The target is the motility quorum-sensing regulator/GCU-specific mRNA interferase toxin from a Rhizobium species.

Target sequence: MEKQRPTYDLEAIKLALGSVGTLAMTTSALRDALALGFDRGGIVETIAGMDRRMFYKSMTTFADHRVWQDVYHVPARGMVLYVKFQADVVTEFTVMAFKEK

Starting binder, a nanobody numbered sequentially along its chain: QVQLQESGGGLVQPGGSLRLSCAASGSISGINLMGWYRQAPGKQREPVAISTFRGRTFYAEPVKGRFTISRDNAQNKVYLQMNSLKPEDTAVYYCWLLDLPSGSQSWGQGTQVTVSS

Folding the sequences together gives this model.
Amino acid sequence: MEKQRPTYDLEAIKLALGSVGTLAMTTSALRDALALGFDRGGIVETIAGMDRRMFYKSMTTFADHRVWQDVYHVPARGMVLYVKFQADVVTEFTVMAFKEK
Amino acid sequence: QVQLQESGGGLVQPGGSLRLSCAASGSISGINLMGWYRQAPGKQREPVAISTFRGRTFYAEPVKGRFTISRDNAQNKVYLQMNSLKPEDTAVYYCWLLDLPSGSQSWGQGTQVTVSS
Repeated sequence: MEKQRPTYDLEAIKLALGSVGTLAMTTSALRDALALGFDRGGIVETIAGMDRRMFYKSMTTFADHRVWQDVYHVPARGMVLYVKFQADVVTEFTVMAFKEK
Repeated sequence: QVQLQESGGGLVQPGGSLRLSCAASGSISGINLMGWYRQAPGKQREPVAISTFRGRTFYAEPVKGRFTISRDNAQNKVYLQMNSLKPEDTAVYYCWLLDLPSGSQSWGQGTQVTVSS
């Protein structure tokens, strides 16, 4: 399923992922971010600079249609990033993707 | 549908304390986030504190060390203990719930907190 409005409030995302110590990412998202030259501090700064106009879409996963993911297109460091978030009872707010669009 | 009802707001002097309560009722799944937002006059609504169902907590920077969120999952309640209150904490405080399976948000009606001499 897809929708054109966020599932998660962006300010709640920023609050939850607002420091290196609270940043949660999948292994693949972190690997992709590091390959682009973003350390954990840079990732936190990038998330802190996001605004609602960067929102692209919200969608459910193929594996579980009850898990929503919000996708943003984020200008940073001369590129446009594909940044994806979800929350669930296990992972909480988590960066699921952080890569060049 | 989920209904949220806040209580515990009021007028308090700087340095004082208040405890907000929120009761959730209706069709509540066991998989949700709950929290508190606030809106001061002329400002956008902003998150103050969020608690995951498993009890992890997140706080806005201006309230860290002064406010504590807690949950009672058996009664579907969330609380906000507000200590060392400052005039800049004056706002309407809203209870918030995000149902993770549906992606639906619910909001309370708000409770006024006023911190003034």

All structures here are computer models, and every effect on binding is predicted from them rather than measured.

## Mutant 1

Q: In the binder, are isoleucine 31 to phenylalanine, leucine 33 to proline and threonine 52 to lysine together positive, negative or null for affinity?

A: Strongly negative, the prediction says. The original side chains rest against the target's Val89, Phe93 and Glu92, respectively, while the mutant finds no reliable binding position. Proline may distort the CDR1 loop, but no single change can be blamed. The starting design stays.

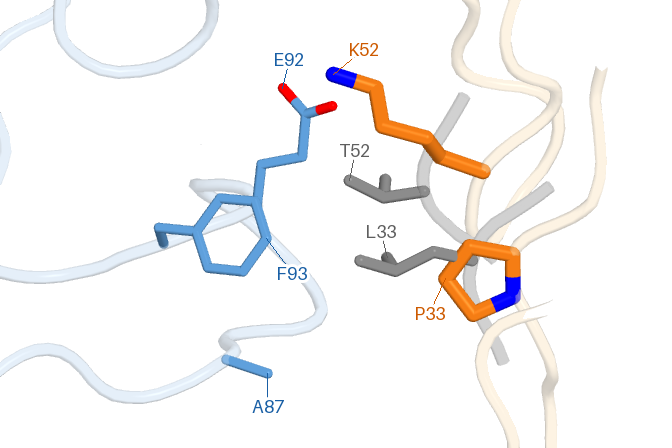
Threonine 52 to lysine and leucine 33 to proline, with old side chains in gray, new ones in orange and the target's Ala87, Glu92 and Phe93 in blue. In every panel, a dashed line is a polar contact in that particular model; a bond that most other predictions lack is treated as absent in the text.

## Mutant 2

Q: What's the binding outcome of phenylalanine 58 to asparagine, in CDR2?

A: A large predicted improvement. Phe58 lies against the target's Leu15 and Ala16. Asn58 keeps both contacts and adds a hydrogen bond to the target's Glu92, which a phenylalanine ring cannot donate. The binder's Thr52 also gains a hydrogen bond to the backbone of target Val89. These gains seem to outweigh the lost salt bridge between binder Arg56 and target Glu92. This becomes the best design so far.

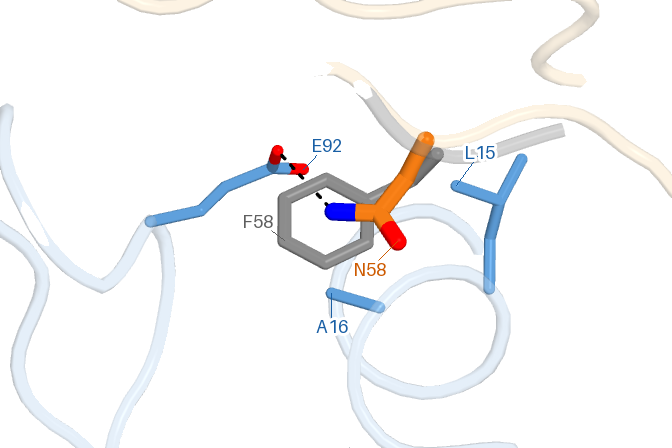
Phenylalanine 58 to asparagine, beside the target's Leu15, Ala16 and Glu92.

## Mutant 3

Q: Could isoleucine 50 to methionine weaken the interaction with the target?

A: Yes, it is predicted to weaken it greatly. Ile50, in CDR2, touches the target's Ala12 and Glu92, and with methionine the model cannot place the binder with confidence. Both side chains are hydrophobic, so the longer, unbranched shape may fit poorly among these particular neighbors. The change is dropped.

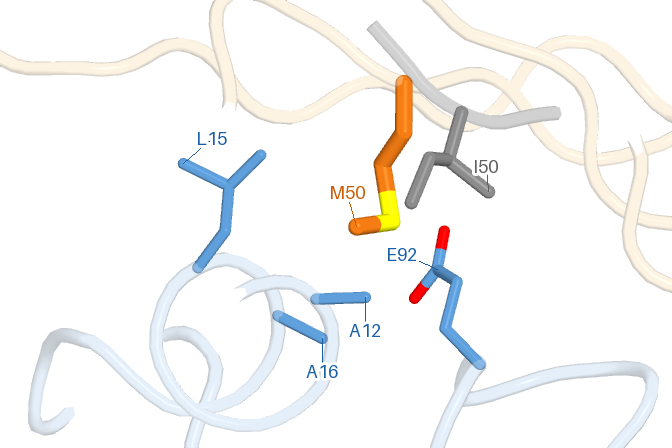
Isoleucine 50 to methionine, near the target's Ala12, Leu15, Ala16 and Glu92.

## Mutant 4

Q: Would leucine 33 to alanine compromise the binder's hold on the target?

A: Yes, severely, according to the model. Leu33, in CDR1, sits against the target's Glu92 and Phe93, whereas the alanine mutant has no dependable bound arrangement. A lone methyl group probably cannot fill the space beside that aromatic ring. Leucine stays.

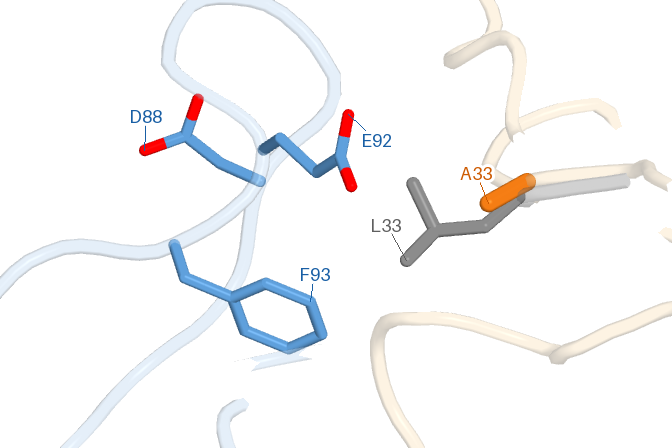
Leucine 33 to alanine, laid onto the earlier design's pose, with the target's Asp88, Glu92 and Phe93.

## Mutant 5

Q: How do isoleucine 31 to glutamate, isoleucine 50 to methionine and asparagine 58 to tyrosine rate together for affinity: positive, negative or null?

A: Negative by a wide computed margin. Locally, little looks amiss: Glu31 meets the target's Val89, Met50 covers its Ala12, Leu15 and Ala16, and Tyr58 retains the hydrogen bond to its Glu92. However, the binder shifts, and its Thr52 and Arg54 lose their contacts with target Val89. That may cost more than binder Arg56 gains by bonding to target Val90 and Glu92. Mutant 2 remains the best design so far.

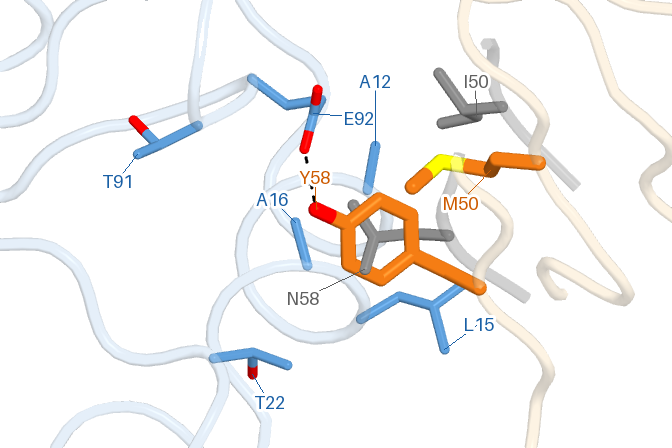
Asparagine 58 to tyrosine and isoleucine 50 to methionine, with target residues including Ala12, Leu15, Ala16 and Glu92.

## Mutant 6

Q: What's the binding outcome of asparagine 58 to leucine, leucine 100 to lysine and proline 101 to leucine?

A: A steep predicted reduction, with no trustworthy model of the complex. Leucine cannot make Asn58's hydrogen bond to the target's Glu92. In CDR3, lysine puts a charge where Leu100 touches the target's Ala87 and Asp88, and the proline beside target Arg66 is gone. Any of these could contribute, and none is kept.

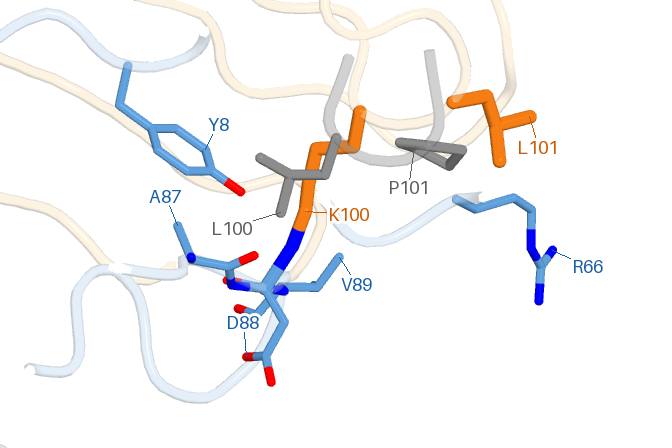
Leucine 100 to lysine and proline 101 to leucine, near the target's Tyr8, Arg66, Ala87, Asp88 and Val89.

## Mutant 7

Q: Could proline 101 to leucine, on its own, weaken the interaction?

A: Yes, the model expects much weaker binding and again finds no convincing placement. Pro101 leans on the target's Arg66, and its backbone hydrogen-bonds to the target's Trp68. Proline restricts the backbone, so it may hold CDR3 in a useful shape. This change alone could account for the result of mutant 6, and proline stays.

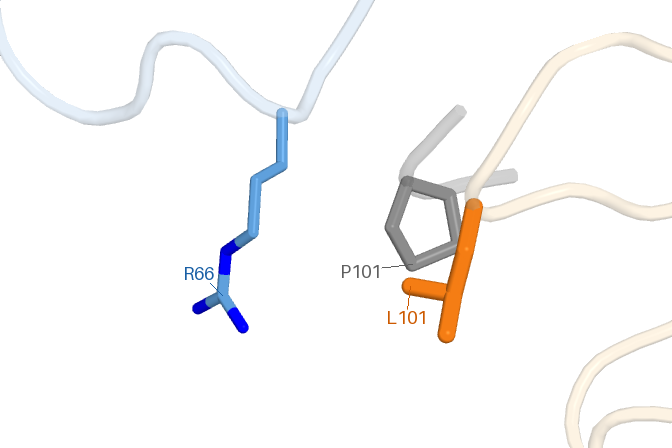
Proline 101 to leucine, beside the target's Arg66.

## Mutant 8

Q: Would arginine 56 to tyrosine loosen the binder's hold?

A: Yes, considerably, by prediction. Arg56, in CDR2, lies against the target's Thr91, and the tyrosine mutant's position on the target is uncertain. A flexible, positive side chain may suit this spot near the target's acidic Glu92 better than a neutral ring does, even without a salt bridge. Arginine stays.

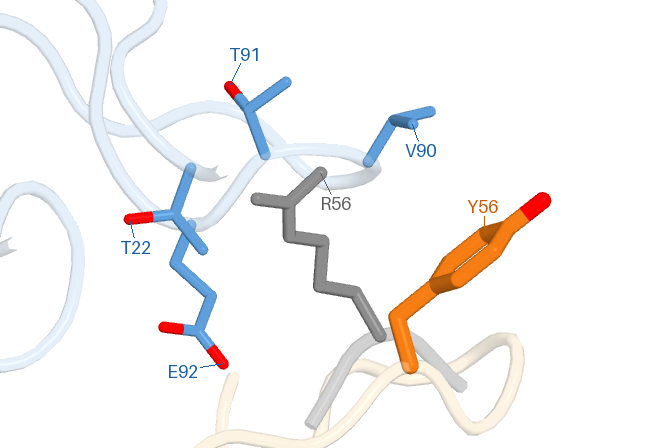
Arginine 56 to tyrosine, near the target's Thr22, Val90, Thr91 and Glu92.

## Mutant 9

Q: Taken together, are isoleucine 50 to methionine, threonine 52 to serine and asparagine 58 to tyrosine positive, negative or null for affinity?

A: Positive, the model predicts. Met50 gives up the target's Glu92 and spreads across its helix residues Ala12, Leu15 and Ala16. Tyr58 keeps asparagine's contacts and hydrogen bond while reaching target Thr22. Ser52 hydrogen-bonds to target Glu92, where threonine bonded to the Val89 backbone, and binder Arg56 regains its salt bridge to that glutamate.

Methionine alone fared badly, so its value appears to depend on its neighbors. All three changes carry forward as the best design so far.

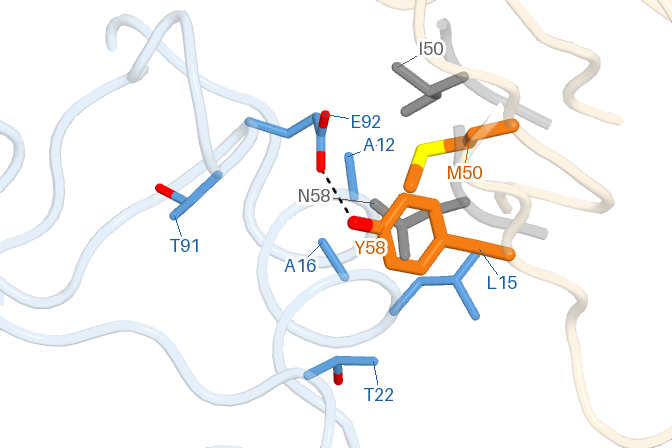
Asparagine 58 to tyrosine and isoleucine 50 to methionine, with the target's Ala12, Leu15, Ala16, Thr22, Thr91 and Glu92.

## Mutant 10

Q: What's the binding outcome of tyrosine 59 to valine?

A: A predicted reduction. Either side chain only grazes the target's Leu15, so the direct contact does not explain it. Farther away, the binder's Leu100 and Pro101 leave target Val89, and its Gln105 loses a hydrogen bond to the backbone of target Thr7. The effect may be indirect. Tyrosine stays.

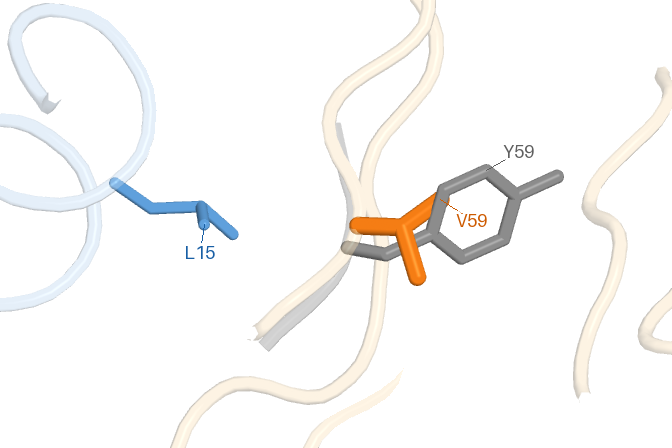
Tyrosine 59 to valine, beside the target's Leu15.

## Mutant 11

Q: Could phenylalanine 53 to aspartate weaken the interaction?

A: Yes, weaker binding is expected. Phe53, in CDR2, just brushes the target's Val89, and aspartate makes no lasting contact. The binder's Arg54 gains bonds to the target's Val89 backbone and Glu92, but CDR3 loses the same contacts as in mutant 10. New polar bonds apparently do not repay those losses, and the change is dropped.

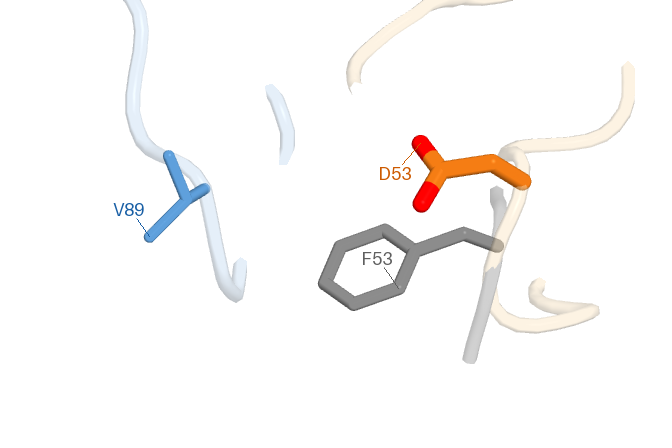
Phenylalanine 53 to aspartate, near the target's Val89.

## Mutant 12

Q: Would leucine 100 to tyrosine compromise the binder's hold?

A: Yes, the computed hold is far weaker. Leu100 rests on the target's Val89 and Glu92. Tyrosine touches its Ala87, Asp88 and Val89 and hydrogen-bonds to the Glu92 backbone, but the binder's Pro101 comes away from target Val89. The larger ring may push CDR3 out of place despite its added contacts. Leucine stays.

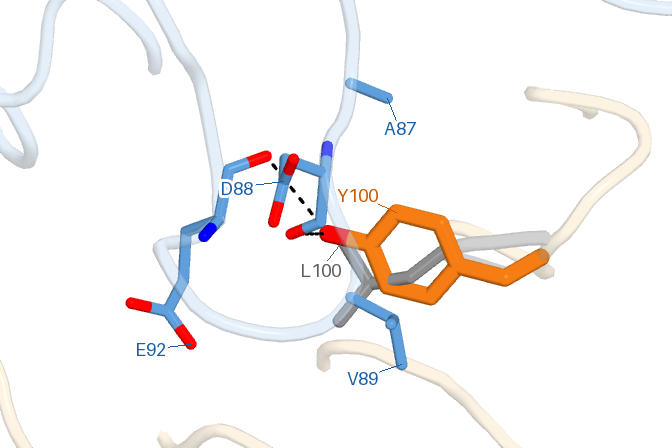
Leucine 100 to tyrosine, among the target's Ala87, Asp88, Val89 and Glu92.

## Mutant 13

Q: Is isoleucine 31 to glutamate positive, negative or null for affinity?

A: Positive, by prediction. Both side chains lie against the target's Val89, and the binder's Arg54 gains a hydrogen bond to that valine's backbone. Glutamate may help position the arginine, though the contacts do not establish this. It becomes the best design so far.

This design differs from mutant 5 only in having serine rather than threonine at position 52. In this setting, then, the smaller side chain makes a large predicted difference, perhaps by letting CDR2 settle around target Glu92.

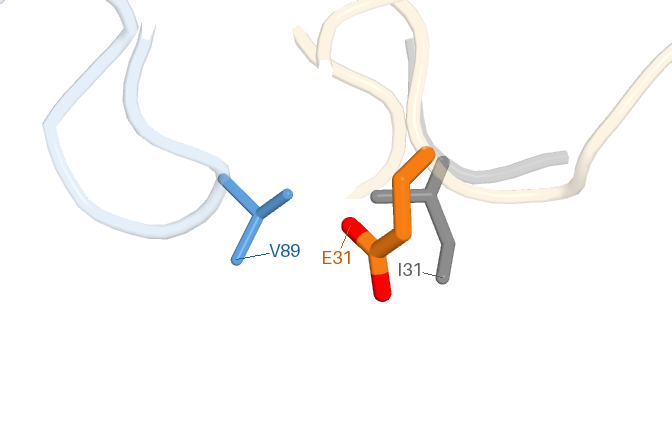
Isoleucine 31 to glutamate, beside the target's Val89.

## Mutant 14

Q: What's the binding outcome of leucine 33 to phenylalanine?

A: A large reduction in predicted binding. Phenylalanine still touches the target's Glu92 and Phe93, but binder Arg54 loses its hydrogen bond to target Val89, and binder Tyr58 no longer lies against target Thr22 and Glu92. With alanine apparently too small and phenylalanine too bulky, this site seems to select for size. Leucine stays.

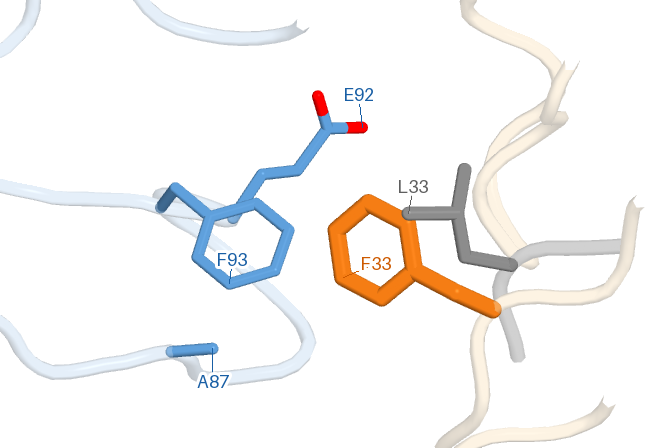
Leucine 33 to phenylalanine, with the target's Ala87, Glu92 and Phe93.

## Mutant 15

Q: Could glutamate 31 to lysine, tyrosine 58 to lysine and tyrosine 59 to phenylalanine together weaken the interaction?

A: Yes, sharply, in the model. Lys31 still meets the target's Val89, while Phe59 loses a faint contact with its Leu15. Lys58 forms a salt bridge with target Glu11 and still touches Leu15, but gives up Ala16, Thr22 and the hydrogen bond to Glu92. That looks like a poor trade, although the three effects cannot be separated. None is kept.

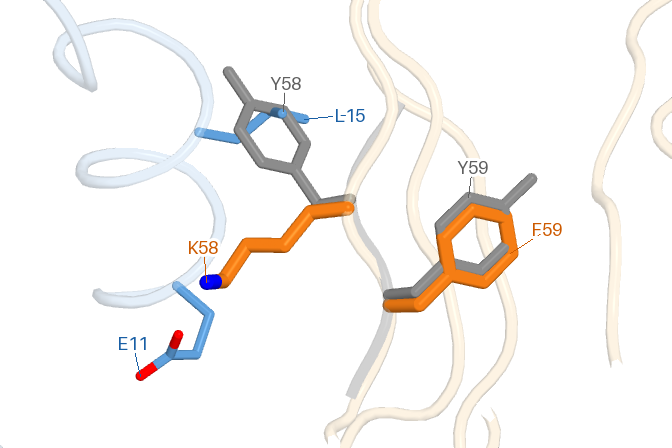
Tyrosine 58 to lysine and tyrosine 59 to phenylalanine, with the old binder laid onto the new pose beside the target's Glu11 and Leu15.

## Mutant 16

Q: Would methionine 50 to valine, tyrosine 58 to histidine and glutamine 105 to lysine compromise the binder's hold?

A: Yes, a much weaker hold is predicted, and no clear bound position emerges. Met50 and Tyr58 together cover the target's Ala12, Leu15 and Ala16, so shrinking both may leave that helix poorly covered. Gln105 only skims the target's Thr7 and Asp9, and lysine's role there is unknown. Mutant 13 remains the best design so far.

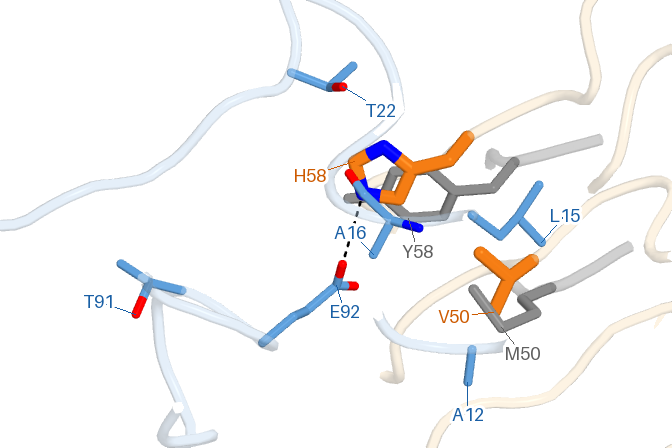
Tyrosine 58 to histidine and methionine 50 to valine, with target residues including Ala12, Leu15, Ala16 and Glu92.

## Mutant 17

Q: Is leucine 98 to proline positive, negative or null for affinity?

A: Strongly negative, as modelled. Leu98, in CDR3, nestles against the target's aromatic Tyr8 and Phe93, while proline holds no stable contact. The binder's Ser52 and Arg54 also lose their hydrogen bonds to the target. Proline probably both removes a hydrophobic anchor and bends the backbone. Leucine stays.

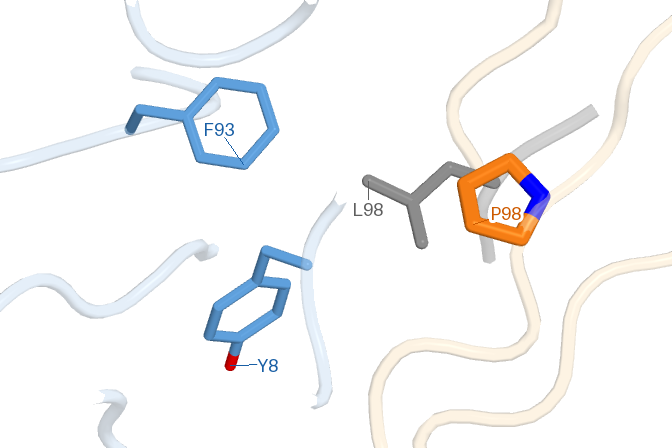
Leucine 98 to proline, beside the target's Tyr8 and Phe93.

## Mutant 18

Q: What's the binding outcome of arginine 56 to tyrosine in the best design so far?

A: A large predicted reduction, as in mutant 8. Arg56 now forms a salt bridge with the target's Glu92, whereas tyrosine only brushes its Val90 and Glu92. The binder's framework residues Tyr37 and Pro47 also lose close contact with target Asp9 and Leu15, respectively. Both results suggest that a positive charge suits this position, and arginine stays.

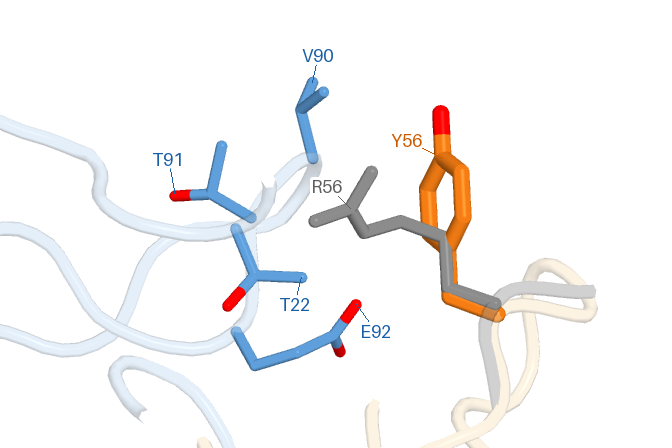
Arginine 56 to tyrosine, with the target's Thr22, Val90, Thr91 and Glu92.

## Mutant 19

Q: Could tyrosine 58 to phenylalanine, tryptophan 96 to phenylalanine and serine 102 to aspartate together weaken the interaction?

A: Yes, predicted binding falls a long way. Phe58 touches the same target residues as tyrosine but lacks the hydroxyl that bonds to Glu92. Phe96 still meets target Ala12, and Asp102 loses serine's light contact with target Arg66 and Trp68. The binder's Leu33 also parts from target Glu92 and Phe93. The missing hydroxyl is a plausible cause, in line with mutant 2, but is not tested alone. None of the changes is kept.

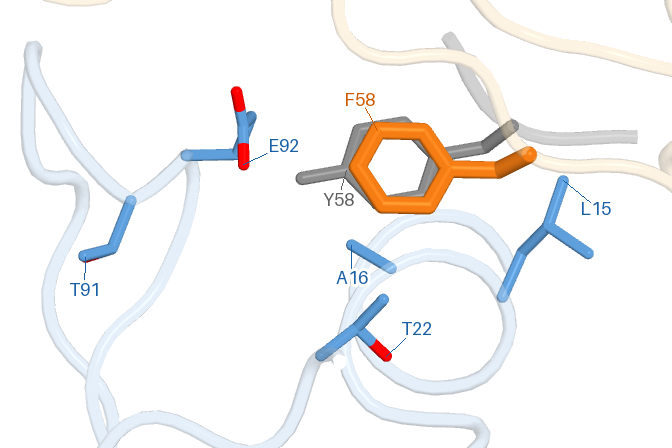
Tyrosine 58 to phenylalanine, with the target's Leu15, Ala16, Thr22, Thr91 and Glu92.

## The overall best design

Mutant 13 is the best design, with a confidently modelled interface and far better predicted binding than the start. Its net changes are isoleucine 31 to glutamate, isoleucine 50 to methionine, threonine 52 to serine and phenylalanine 58 to tyrosine.

Final sequence: QVQLQESGGGLVQPGGSLRLSCAASGSISGENLMGWYRQAPGKQREPVAMSSFRGRTYYAEPVKGRFTISRDNAQNKVYLQMNSLKPEDTAVYYCWLLDLPSGSQSWGQGTQVTVSS

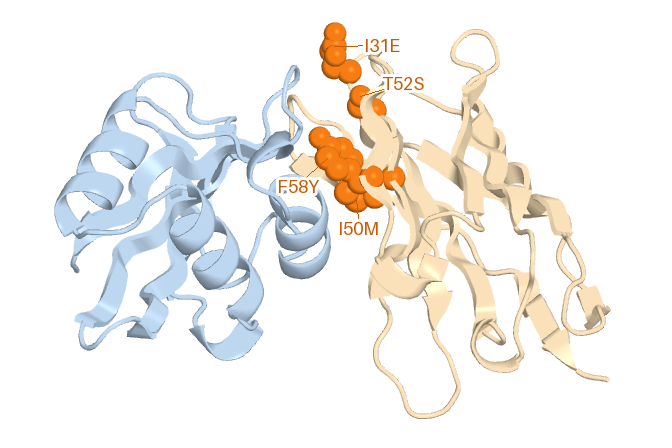
The whole final complex, with the target in pale blue, the binder in pale orange and the side chains that differ from the start as orange spheres.

## What this target wants

The predictions favor a binder that surrounds the target's Glu92 with polar partners: a small serine at 52, a positive arginine at 56 and a hydrogen-bond donor at 58. Tyrosine at 58 also joins Met50 in covering the target's Ala12, Leu15 and Ala16, a pairing that is favored with Ser52 but not with Thr52.

They also favor medium-sized hydrophobic side chains, with binder Leu33 against target Phe93 and binder Leu98 against target Tyr8 and Phe93. The target's Val89 is best met by the binder's Glu31, Leu100 and Pro101, with Arg54 bonding to its backbone. The framework residues Tyr37, Gln44 and Pro47 complete the modelled interface, although no mutant tests them.

The predictions argue against shrinking or enlarging binder Leu33, placing tyrosine at 56 or 100, putting proline at 98 or removing it from 101. Even the binder's lightly touching Phe53 and Tyr59 appear worth keeping. A new hydrogen bond or salt bridge tends not to help when it comes at the expense of established contacts elsewhere.